# Designing a minibinder for the XisI protein

The site on the bacterial XisI protein posed a mixed chemical problem: hydrophobic side chains lay right beside acidic and other polar groups. Covering a hydrophobic surface is generally favorable, but a polar group that loses its water needs a new partner, and a binder here had to deal with both at once.

Target sequence: MNELEKYRSAIKVILTEYYEIANIQVTENREVEASDRLAFDETRDQYLWFRFGWEGKKQIKYIIMYLCIKNGKIWVETDATNFCVVDDLLSAGIPQSDIVLGFHHPSKRELTEFAIA

Starting minibinder, 94 residues: MKFTEKEKKAVKLVLKAVGRKKIKEENGKIPKSKDNYPDNISSPKEVKKIDKWVEEMLDILEENFGELVIKALEKGLDALEKLLKKLAKKLKKQ

Folding the sequences together gives this model.
Amino acid sequence: MNELEKYRSAIKVILTEYYEIANIQVTENREVEASDRLAFDETRDQYLWFRFGWEGKKQIKYIIMYLCIKNGKIWVETDATNFCVVDDLLSAGIPQSDIVLGFHHPSKRELTEFAIA
Amino acid sequence: MKFTEKEKKAVKLVLKAVGRKKIKEENGKIPKSKDNYPDNISSPKEVKKIDKWVEEMLDILEENFGELVIKALEKGLDALEKLLKKLAKKLKKQ
């Protein structure tokens, strides 16, 4: 398995586990039509976990976690959880030099040991 | 008692969140309380310490606090996190 395939696999495994765990407590037959969804486009290396639907009369539509791969590096664009996906990527053996903290403004990326781009 | 595989995964994930804060406090860092964790990202060395602590804590919880942990998990991940924070403080090791 080449390095790019290893990164794709790690992302899918991590996001799928988060998704499954977050949905253990979902209760059916309430006034909640919102649900969590996974969308993986491996051709373009876009990996989304998002929530969409309705909670009562309020529409729910937000990205919980968004990762992508650009030029062999994993971009963490959004992580709205306490799971800290960056730590799990490191735990999976992915080096800091291959992880971009996309949720940081570009000027802040110089201040860490993670990749600038 | 023994956790099911699904219960074990959920407990480990919450333990990682608790352990991350614990290791940061031991290293003299104080986590920021923002939705994004720009100042709370662990180094590779810290991640290894967190993972080791999580495995050790999981064994303790399964052996000594299994029913309490499962009851908290049934109430939700927030309840589980609050419980695990309390237990981690009471079991603070040298």
């Amino acid at each position: 398995m080449n390095e790019l395939e290893k990164y794709r696999s790690a992302i899918k495994v991590i996001l799928t586990e988060y998704y499954e765990i977050a949905n253990i407590q979902v209760t059916e037959n309430r006034e909640v039509e919102a649900s969590d969804r996974l969308a993986f486009d491996e051709t373009r290396d876009q990996y989304l976990w998002f929530r969409f639907g309705w909670e009562g009369k309020k529409q729910i539509k937000y990205i919980i976690m968004y990762l992508c791969i650009k030029n062999g590096k994993i971009w963490v664009e959004t992580d709205a959880t306490n799971f800290c996906v960056v730590d799990d990527l490191l735990s999976a053996g992915i080096p800091q030099s291959d992880i971009v903290l996309g949720f940081h403004h570009p000027s802040k990326r110089e201040l860490t040991e993670f990749a600038i781009a | 008692m023994k956790f099911t595989e699904k219960e074990k995964k959920a407990v480990k994930l919450v333990l990682k969140a608790v352990g991350r804060k614990k290791i940061k406090e031991e290293n003299g860092k104080i986590p920021k309380s923002k939705d994004n964790y720009p100042d709370n990202i662990s180094s590779p060395k810290e991640v290894k310490k967190i993972d080791k602590w999580v495995e050790e804590m999981l064994d303790i919880l399964e052996e000594n606090f299994g029913e309490l942990v499962i009851k908290a998990l049934e109430k939700g991940l927030d309840a589980l996190e609050k419980l695990l924070k309390k237990l981690a403080k009471k079991l603070k090791k040298q």

All structures and outcomes were computed rather than measured, with each effect resting on a structure prediction model's score for the interface. In each round, a script made one change to the binder, and the result was compared with the baseline, the best design up to that point.

## 1. Arg20 to Pro

Changing Arg20 to Pro, in the binder's first helix, was predicted to be severely damaging. The arginine had formed hydrogen bonds to the backbone of target Asn82 and Phe83, rested against Cys84 and made a salt bridge with Asp87. With proline, the binder could not be placed with confidence. Proline offers none of that polar chemistry and may also have distorted the helix.

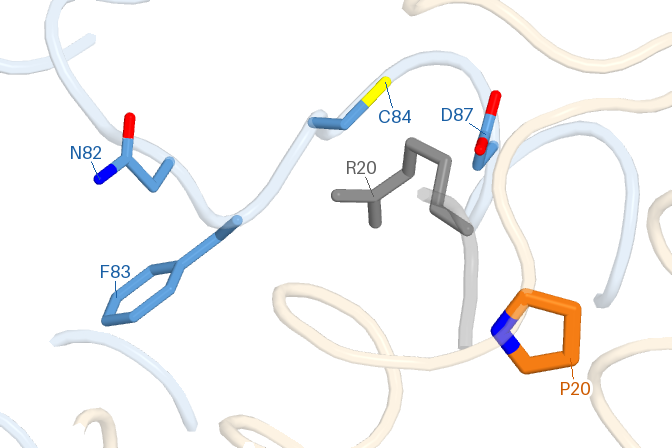
Arg20 to Pro, laid onto the earlier design's pose, with the old side chain in gray, the new one in orange and target Asn82, Phe83, Cys84 and Asp87 in blue. Each close-up shows one of several predicted models, with close polar atoms joined by dashes; the text goes by what most predictions agree on, which may be fewer bonds.

## 2. Lys16 to Asn

With Lys16 changed to Asn, one turn earlier in that helix, predicted binding was far weaker. The lysine had formed a salt bridge with target Asp88, and the variant yielded no reliable arrangement of the complex. A short, neutral amide probably could not stand in for a long, positively charged side chain.

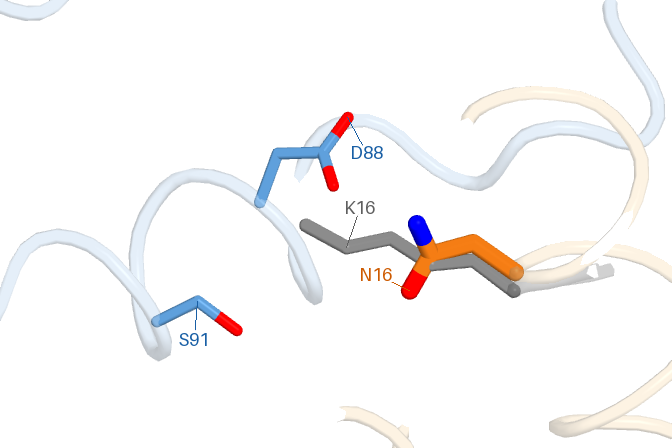
Lys16 to Asn, with target Asp88 and Ser91.

## 3. Leu77 to Ile

Leu77 to Ile, in the third helix, was inferior by the score. Both side chains lay against target Ile21, so the contacts did not explain the difference. Isoleucine branches closer to the backbone and may have fitted this position less comfortably.

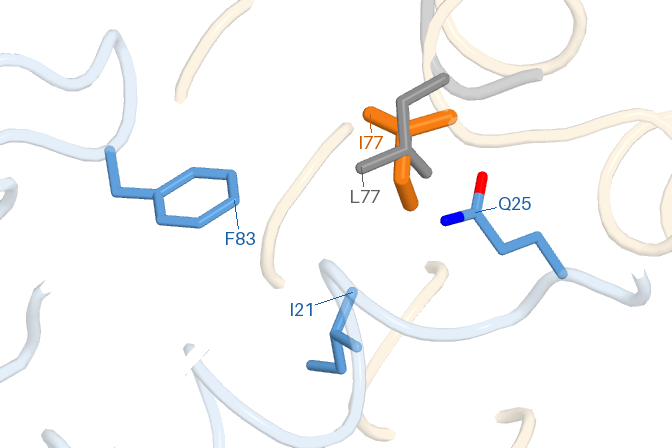
Leu77 to Ile, with target Ile21, Gln25 and Phe83.

## 4. Ser42 to Ala

The change of Ser42 to Ala, in the loop before the second helix, was predicted to weaken binding. Serine had hydrogen bonded to target Asp87 through both backbone and side chain, whereas alanine only grazed it. Binder Pro44 also lost target Gln96, and binder Val47 lost target Asp87 and Leu90. New contacts elsewhere, with target Asn82 and Ile24, apparently did not compensate.

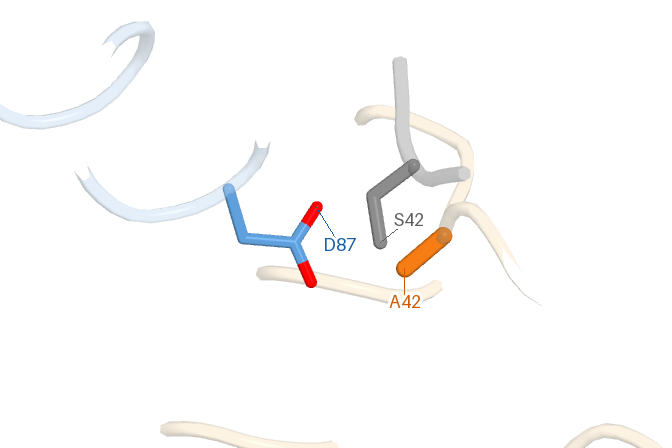
Ser42 to Ala, with target Asp87.

## 5. Asn36 to Ser

Asn36 to Ser, in the same loop, was predicted to be tolerated, with no real gain, and was not kept. The asparagine had only brushed target Asp79, and the serine made similarly faint contact with target Lys108. Neither seemed to contribute much to the interface.

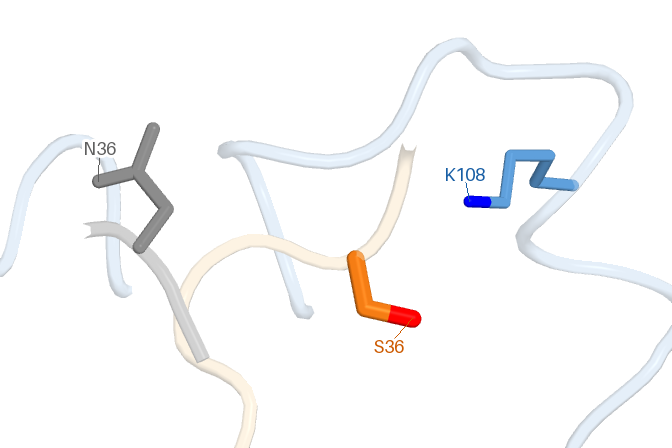
Asn36 to Ser, with the old binder laid onto the new pose and target Lys108 drawn.

## 6. Leu13 to Trp

Predicted binding was weaker after Leu13, in the first helix, was changed to Trp. Like the leucine, the tryptophan sat on the hydrophobic patch of target Tyr18, Ile21 and Phe83, but binder Ala10 lost its contact with target Ile21. The bulky ring may have held the neighboring turn of the helix off the surface.

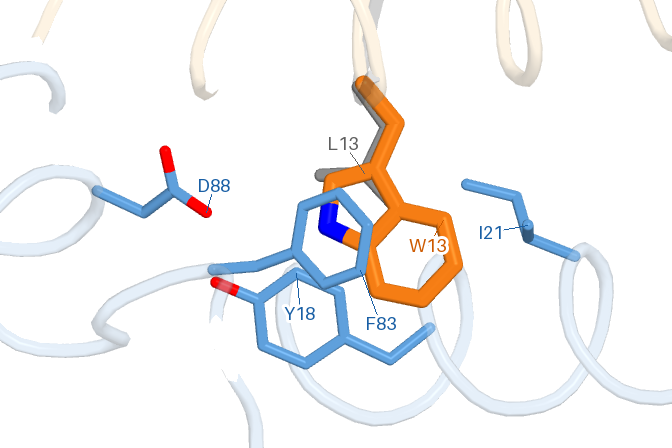
Leu13 to Trp, with target Tyr18, Ile21, Phe83 and Asp88.

## 7. Ala17 to Ile

Ala17 to Ile, also in the first helix, was far superior by the score and gave a new baseline. Alanine had scarcely reached target Asn82, while isoleucine settled against it. The larger nonpolar side chain probably filled spare room between the helix and the target loop. Even a polar residue such as asparagine offers a surface for close packing.

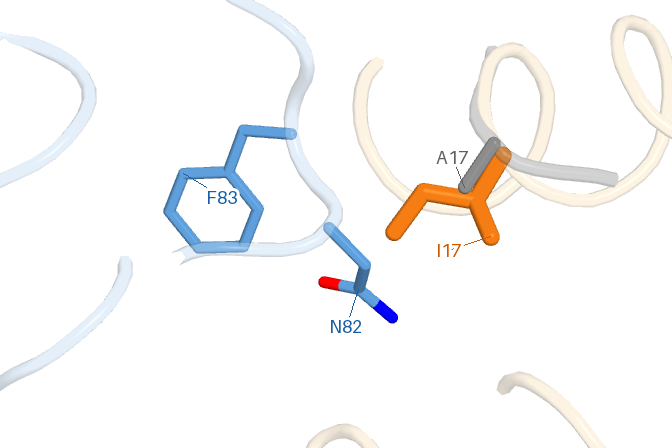
Ala17 to Ile, with target Asn82 and Phe83.

## 8. Lys6 to Glu

Changing Lys6 to Glu, early in the first helix, left predicted binding about the same, and the baseline stood. The lysine had made only marginal contact with target Ile24. The glutamate came near the like charge of target Glu20, but water may have screened the repulsion at this edge of the site.

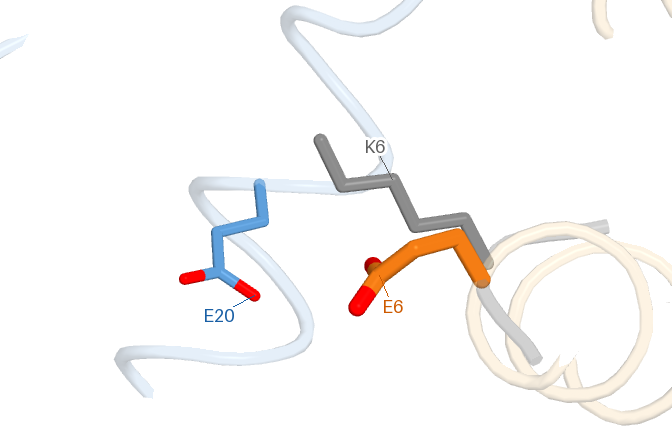
Lys6 to Glu, with target Glu20.

## 9. Ser42 to Gly

The loop change Ser42 to Gly was predicted to be damaging. Glycine kept the backbone hydrogen bond to target Asp87 but had no side chain to make the other, and binder Ile41 lost contact with target Phe103. Together with the alanine result, this suggested that the serine hydroxyl itself mattered, and that being small was not enough.

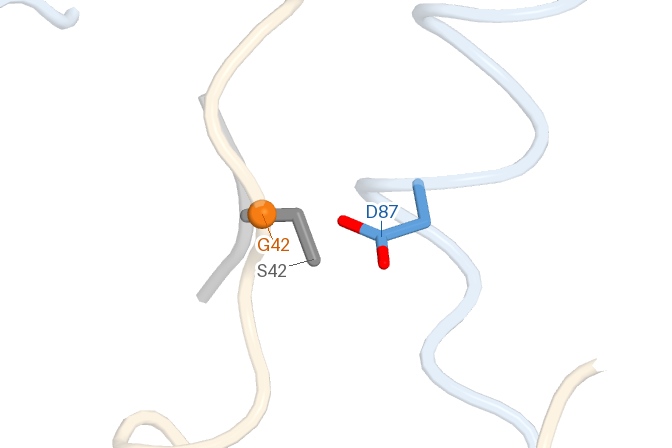
Ser42 to Gly, with target Asp87.

## 10. Ile50 to Lys

Ile50 to Lys, in the second helix, was predicted to weaken binding greatly. The isoleucine had had no consistent contact with the target, and the lysine formed a salt bridge with target Asp87. However, binder Arg20 lost its own bridge to that aspartate, and binder Ile41 parted from target Phe103. The new charge seemed to compete for an occupied partner, and removing a hydrophobic residue may also have unsettled the binder's fold.

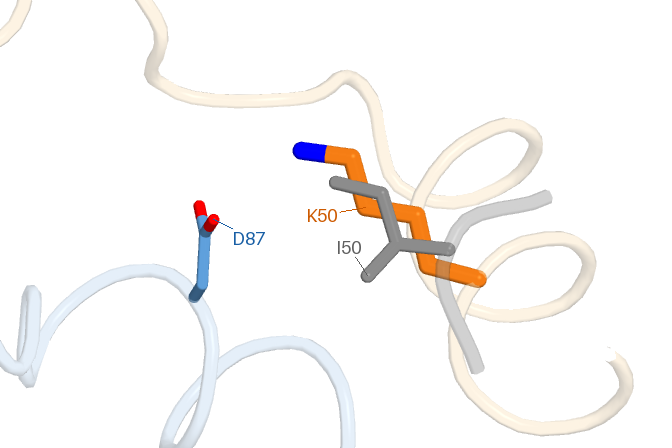
Ile50 to Lys, with target Asp87.

## 11. Arg20 to Phe

The variant with Arg20 changed to Phe was far inferior by the score. Where arginine had engaged target Asn82, Phe83, Cys84 and Asp87, there was now no trustworthy model of the complex. Phenylalanine fits a helix much more readily than proline, so the lost charge and hydrogen bond donors were a likely cause common to both results.

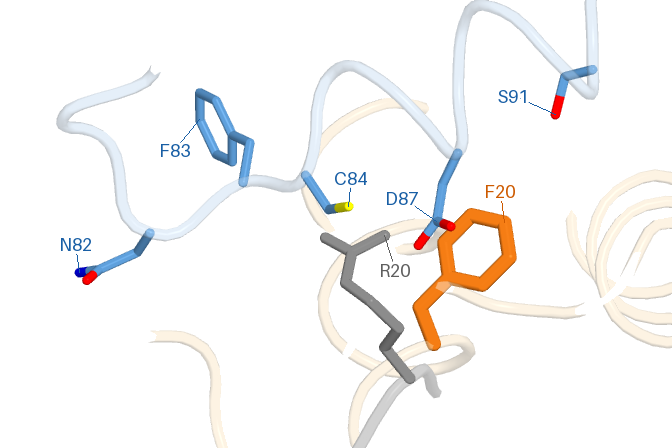
Arg20 to Phe, with target Asn82, Phe83, Cys84, Asp87 and Ser91.

## 12. Ile17 to His

When Ile17 was changed to His, predicted binding became much weaker. Histidine still lay against target Asn82, so the contacts alone gave no explanation. A flat, polar ring may have filled the space less well than a branched hydrocarbon, or cost more to remove from water.

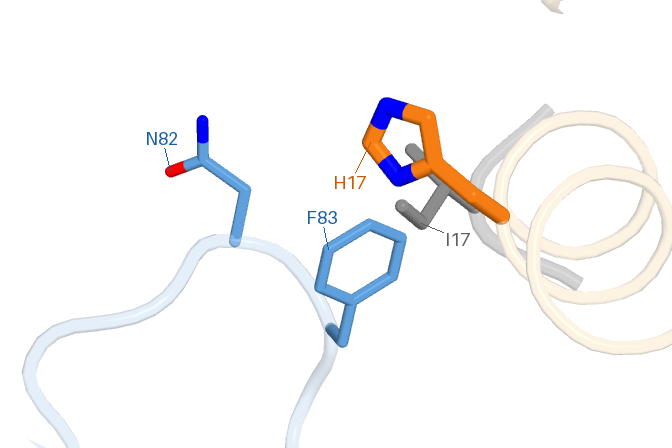
Ile17 to His, with target Asn82 and Phe83.

## 13. Asn40 to Leu

Asn40 to Leu, in the binder's loop, was predicted to be advantageous and joined Ile17 in the baseline. Asparagine had only skimmed target Cys84, and leucine did no more than skim Cys84 and Asp87, so direct contact explained little. Nearby, binder Tyr37 regained the hydrogen bond to target Asp79 seen in the starting design, while binder Ile41 lost target Phe103. The benefit may have come indirectly, from how the loop sat.

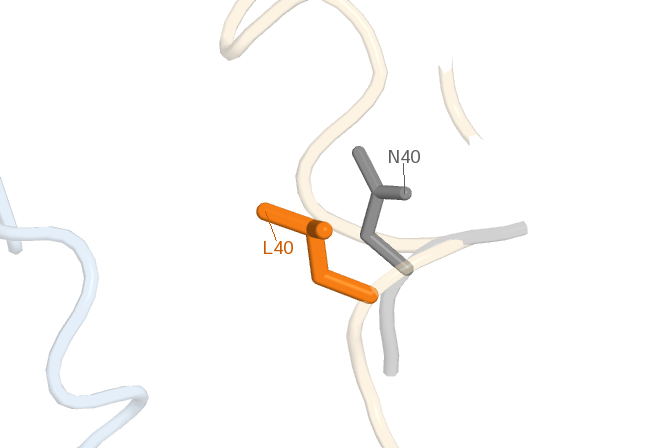
Asn40 to Leu, with no target residue close enough to be drawn.

## 14. Lys32 to Tyr

By the score, Lys32 to Tyr, at another loop position, was inferior to the baseline. The lysine had made no lasting contact with the target, and the tyrosine only just reached target Asn82. Meanwhile binder Tyr37 lost its packing against target Val86, so the new ring may have shifted the loop while adding little of its own.

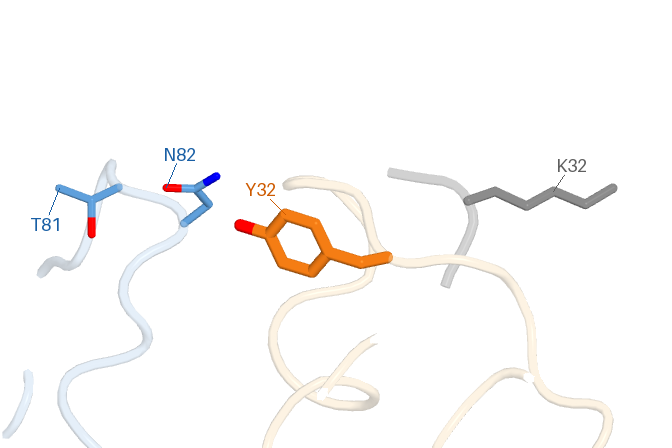
Lys32 to Tyr, with the old binder laid onto the new pose and target Thr81 and Asn82 drawn.

## 15. Ser42 to Tyr

Changing Ser42 to Tyr was predicted to be highly damaging. Of the serine's bonds to target Asp87, only the backbone one survived. Binder Arg20 gained a salt bridge with target Asp88 but lost its bond to the Asn82 backbone, and binder Pro38 and Val47 came away from target His104 and Leu90, respectively. Tyrosine presumably carried its hydroxyl too far out to replace serine's, on a ring large enough to disturb the surroundings.

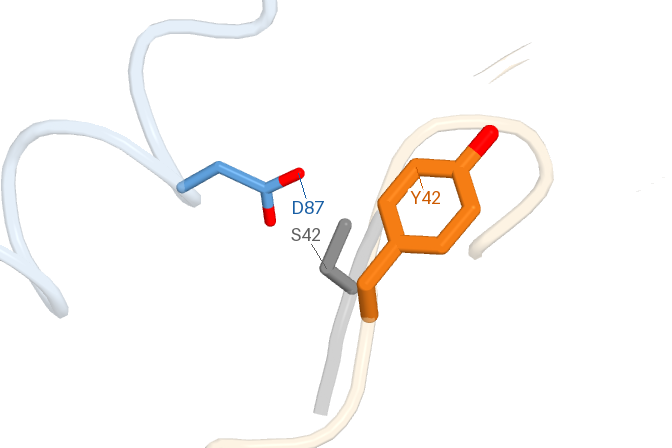
Ser42 to Tyr, with target Asp87.

## 16. Val47 to Thr

Val47 to Thr, in the second helix, made predicted binding far weaker. Valine had nestled against target Asp87, Leu90 and Ser91, whereas threonine kept only a glancing contact with Ser91. Binder Pro44 lost target Gln96, and binder Asp51 lost its hydrogen bond to target Ser91. Valine and threonine are nearly the same shape, which pointed to the exchange of a methyl for a hydroxyl as the cause.

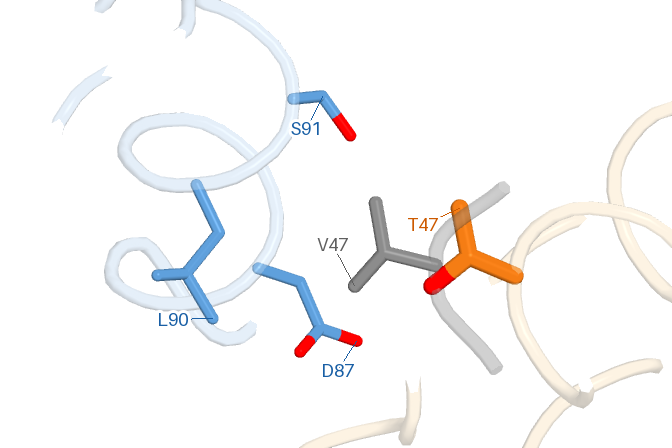
Val47 to Thr, with target Asp87, Leu90 and Ser91.

## 17. Val47 to His

The change of Val47 to His was predicted to weaken binding sharply. Histidine stayed against target Asp87 but gave up Leu90 and Ser91, and binder Pro44 and Asp51 lost the same contacts as in the previous round. Two polar replacements of different size had behaved alike, suggesting that this helix relied on a compact nonpolar group beside target Leu90.

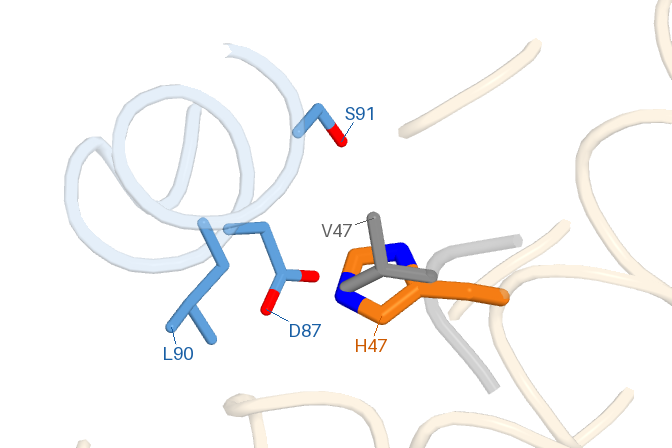
Val47 to His, with target Asp87, Leu90 and Ser91.

## 18. Arg20 to Ile

Arg20 to Ile was far inferior by the score. Isoleucine touched target Cys84 and Asp87 but could make neither the salt bridge nor the hydrogen bonds to the target backbone. Binder Lys16 picked up contacts with target Asp87 and Ser91, while binder Tyr37 lost its packing against target Asp79 and Val86. Nonpolar contact apparently could not replace the arginine's polar network.

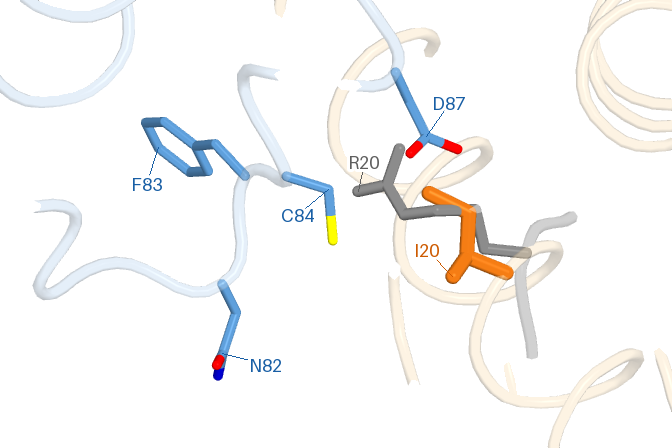
Arg20 to Ile, with target Asn82, Phe83, Cys84 and Asp87.

## 19. Glu74 to Leu

Glu74 to Leu, late in the second helix, was predicted to be tolerated but essentially neutral, and was not carried forward. Both side chains made only fleeting contact with target Gln25. Binder Tyr37 lost target Val86 at no evident cost, which suggested that the same loss did not by itself explain round 14.

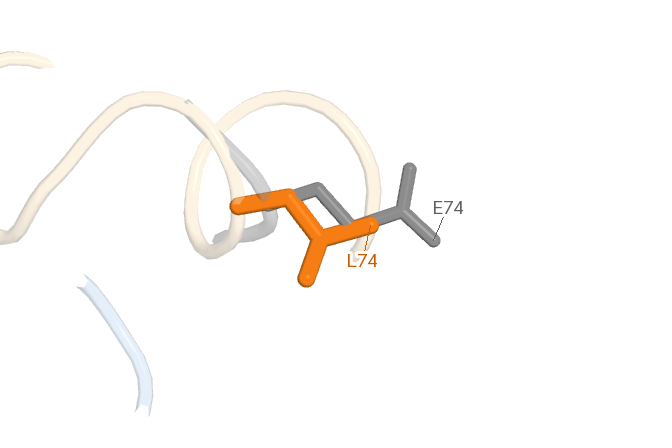
Glu74 to Leu, with no target residue close enough to be drawn.

## The resulting design and its lessons

The best design was the one from round 13, carrying Ala17 to Ile and Asn40 to Leu. It was far superior to the start by the score, and its interface was predicted with confidence.

Final sequence: MKFTEKEKKAVKLVLKIVGRKKIKEENGKIPKSKDNYPDLISSPKEVKKIDKWVEEMLDILEENFGELVIKALEKGLDALEKLLKKLAKKLKKQ

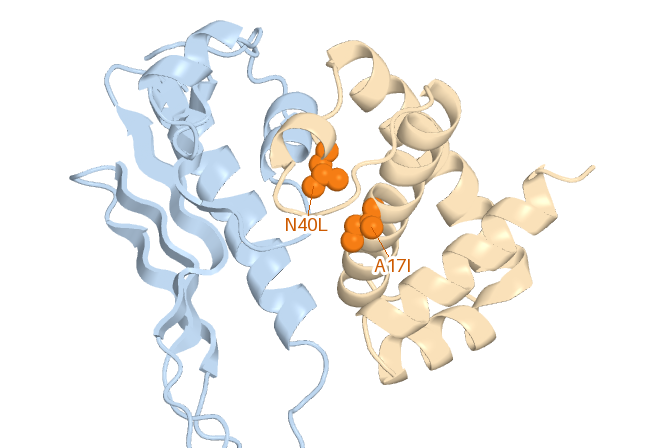
The whole final complex, with the target in pale blue, the binder in pale orange and the side chains that differ from the start as orange spheres.

At the target's acidic pair, the predictions favored precisely placed polar partners. Binder Arg20 bridged to target Asp87 while bonding to the backbone of Asn82 and Phe83. Binder Ser42 met the same aspartate with its backbone and a short hydroxyl side chain, and binder Lys16 paired with target Asp88.

Around that center, they favored aliphatic side chains of the right shape: binder Leu13 and Leu77 on the patch around target Ile21 and Phe83, binder Ile17 against target Asn82 and Phe83, and binder Val47 beside target Leu90. Leucine was also preferred to asparagine at binder position 40, perhaps indirectly. In the same loop, Tyr37 bonded to target Asp79 and Ile41 covered target Val86, Leu101 and Phe114, although neither binder residue was varied. Binder positions 6, 36 and 74 were indifferent to the one change tried at each.

The things to avoid, by these predictions, were removing the positive charge at binder position 16 or 20, replacing the serine at 42, putting polar side chains at 17 or 47, introducing large rings at 13 or 32, moving the branch point at 77, and adding a charge at 50 that competed for target Asp87. Overall, the predictions favored leaving the polar network intact and fitting nonpolar side chains snugly beside it.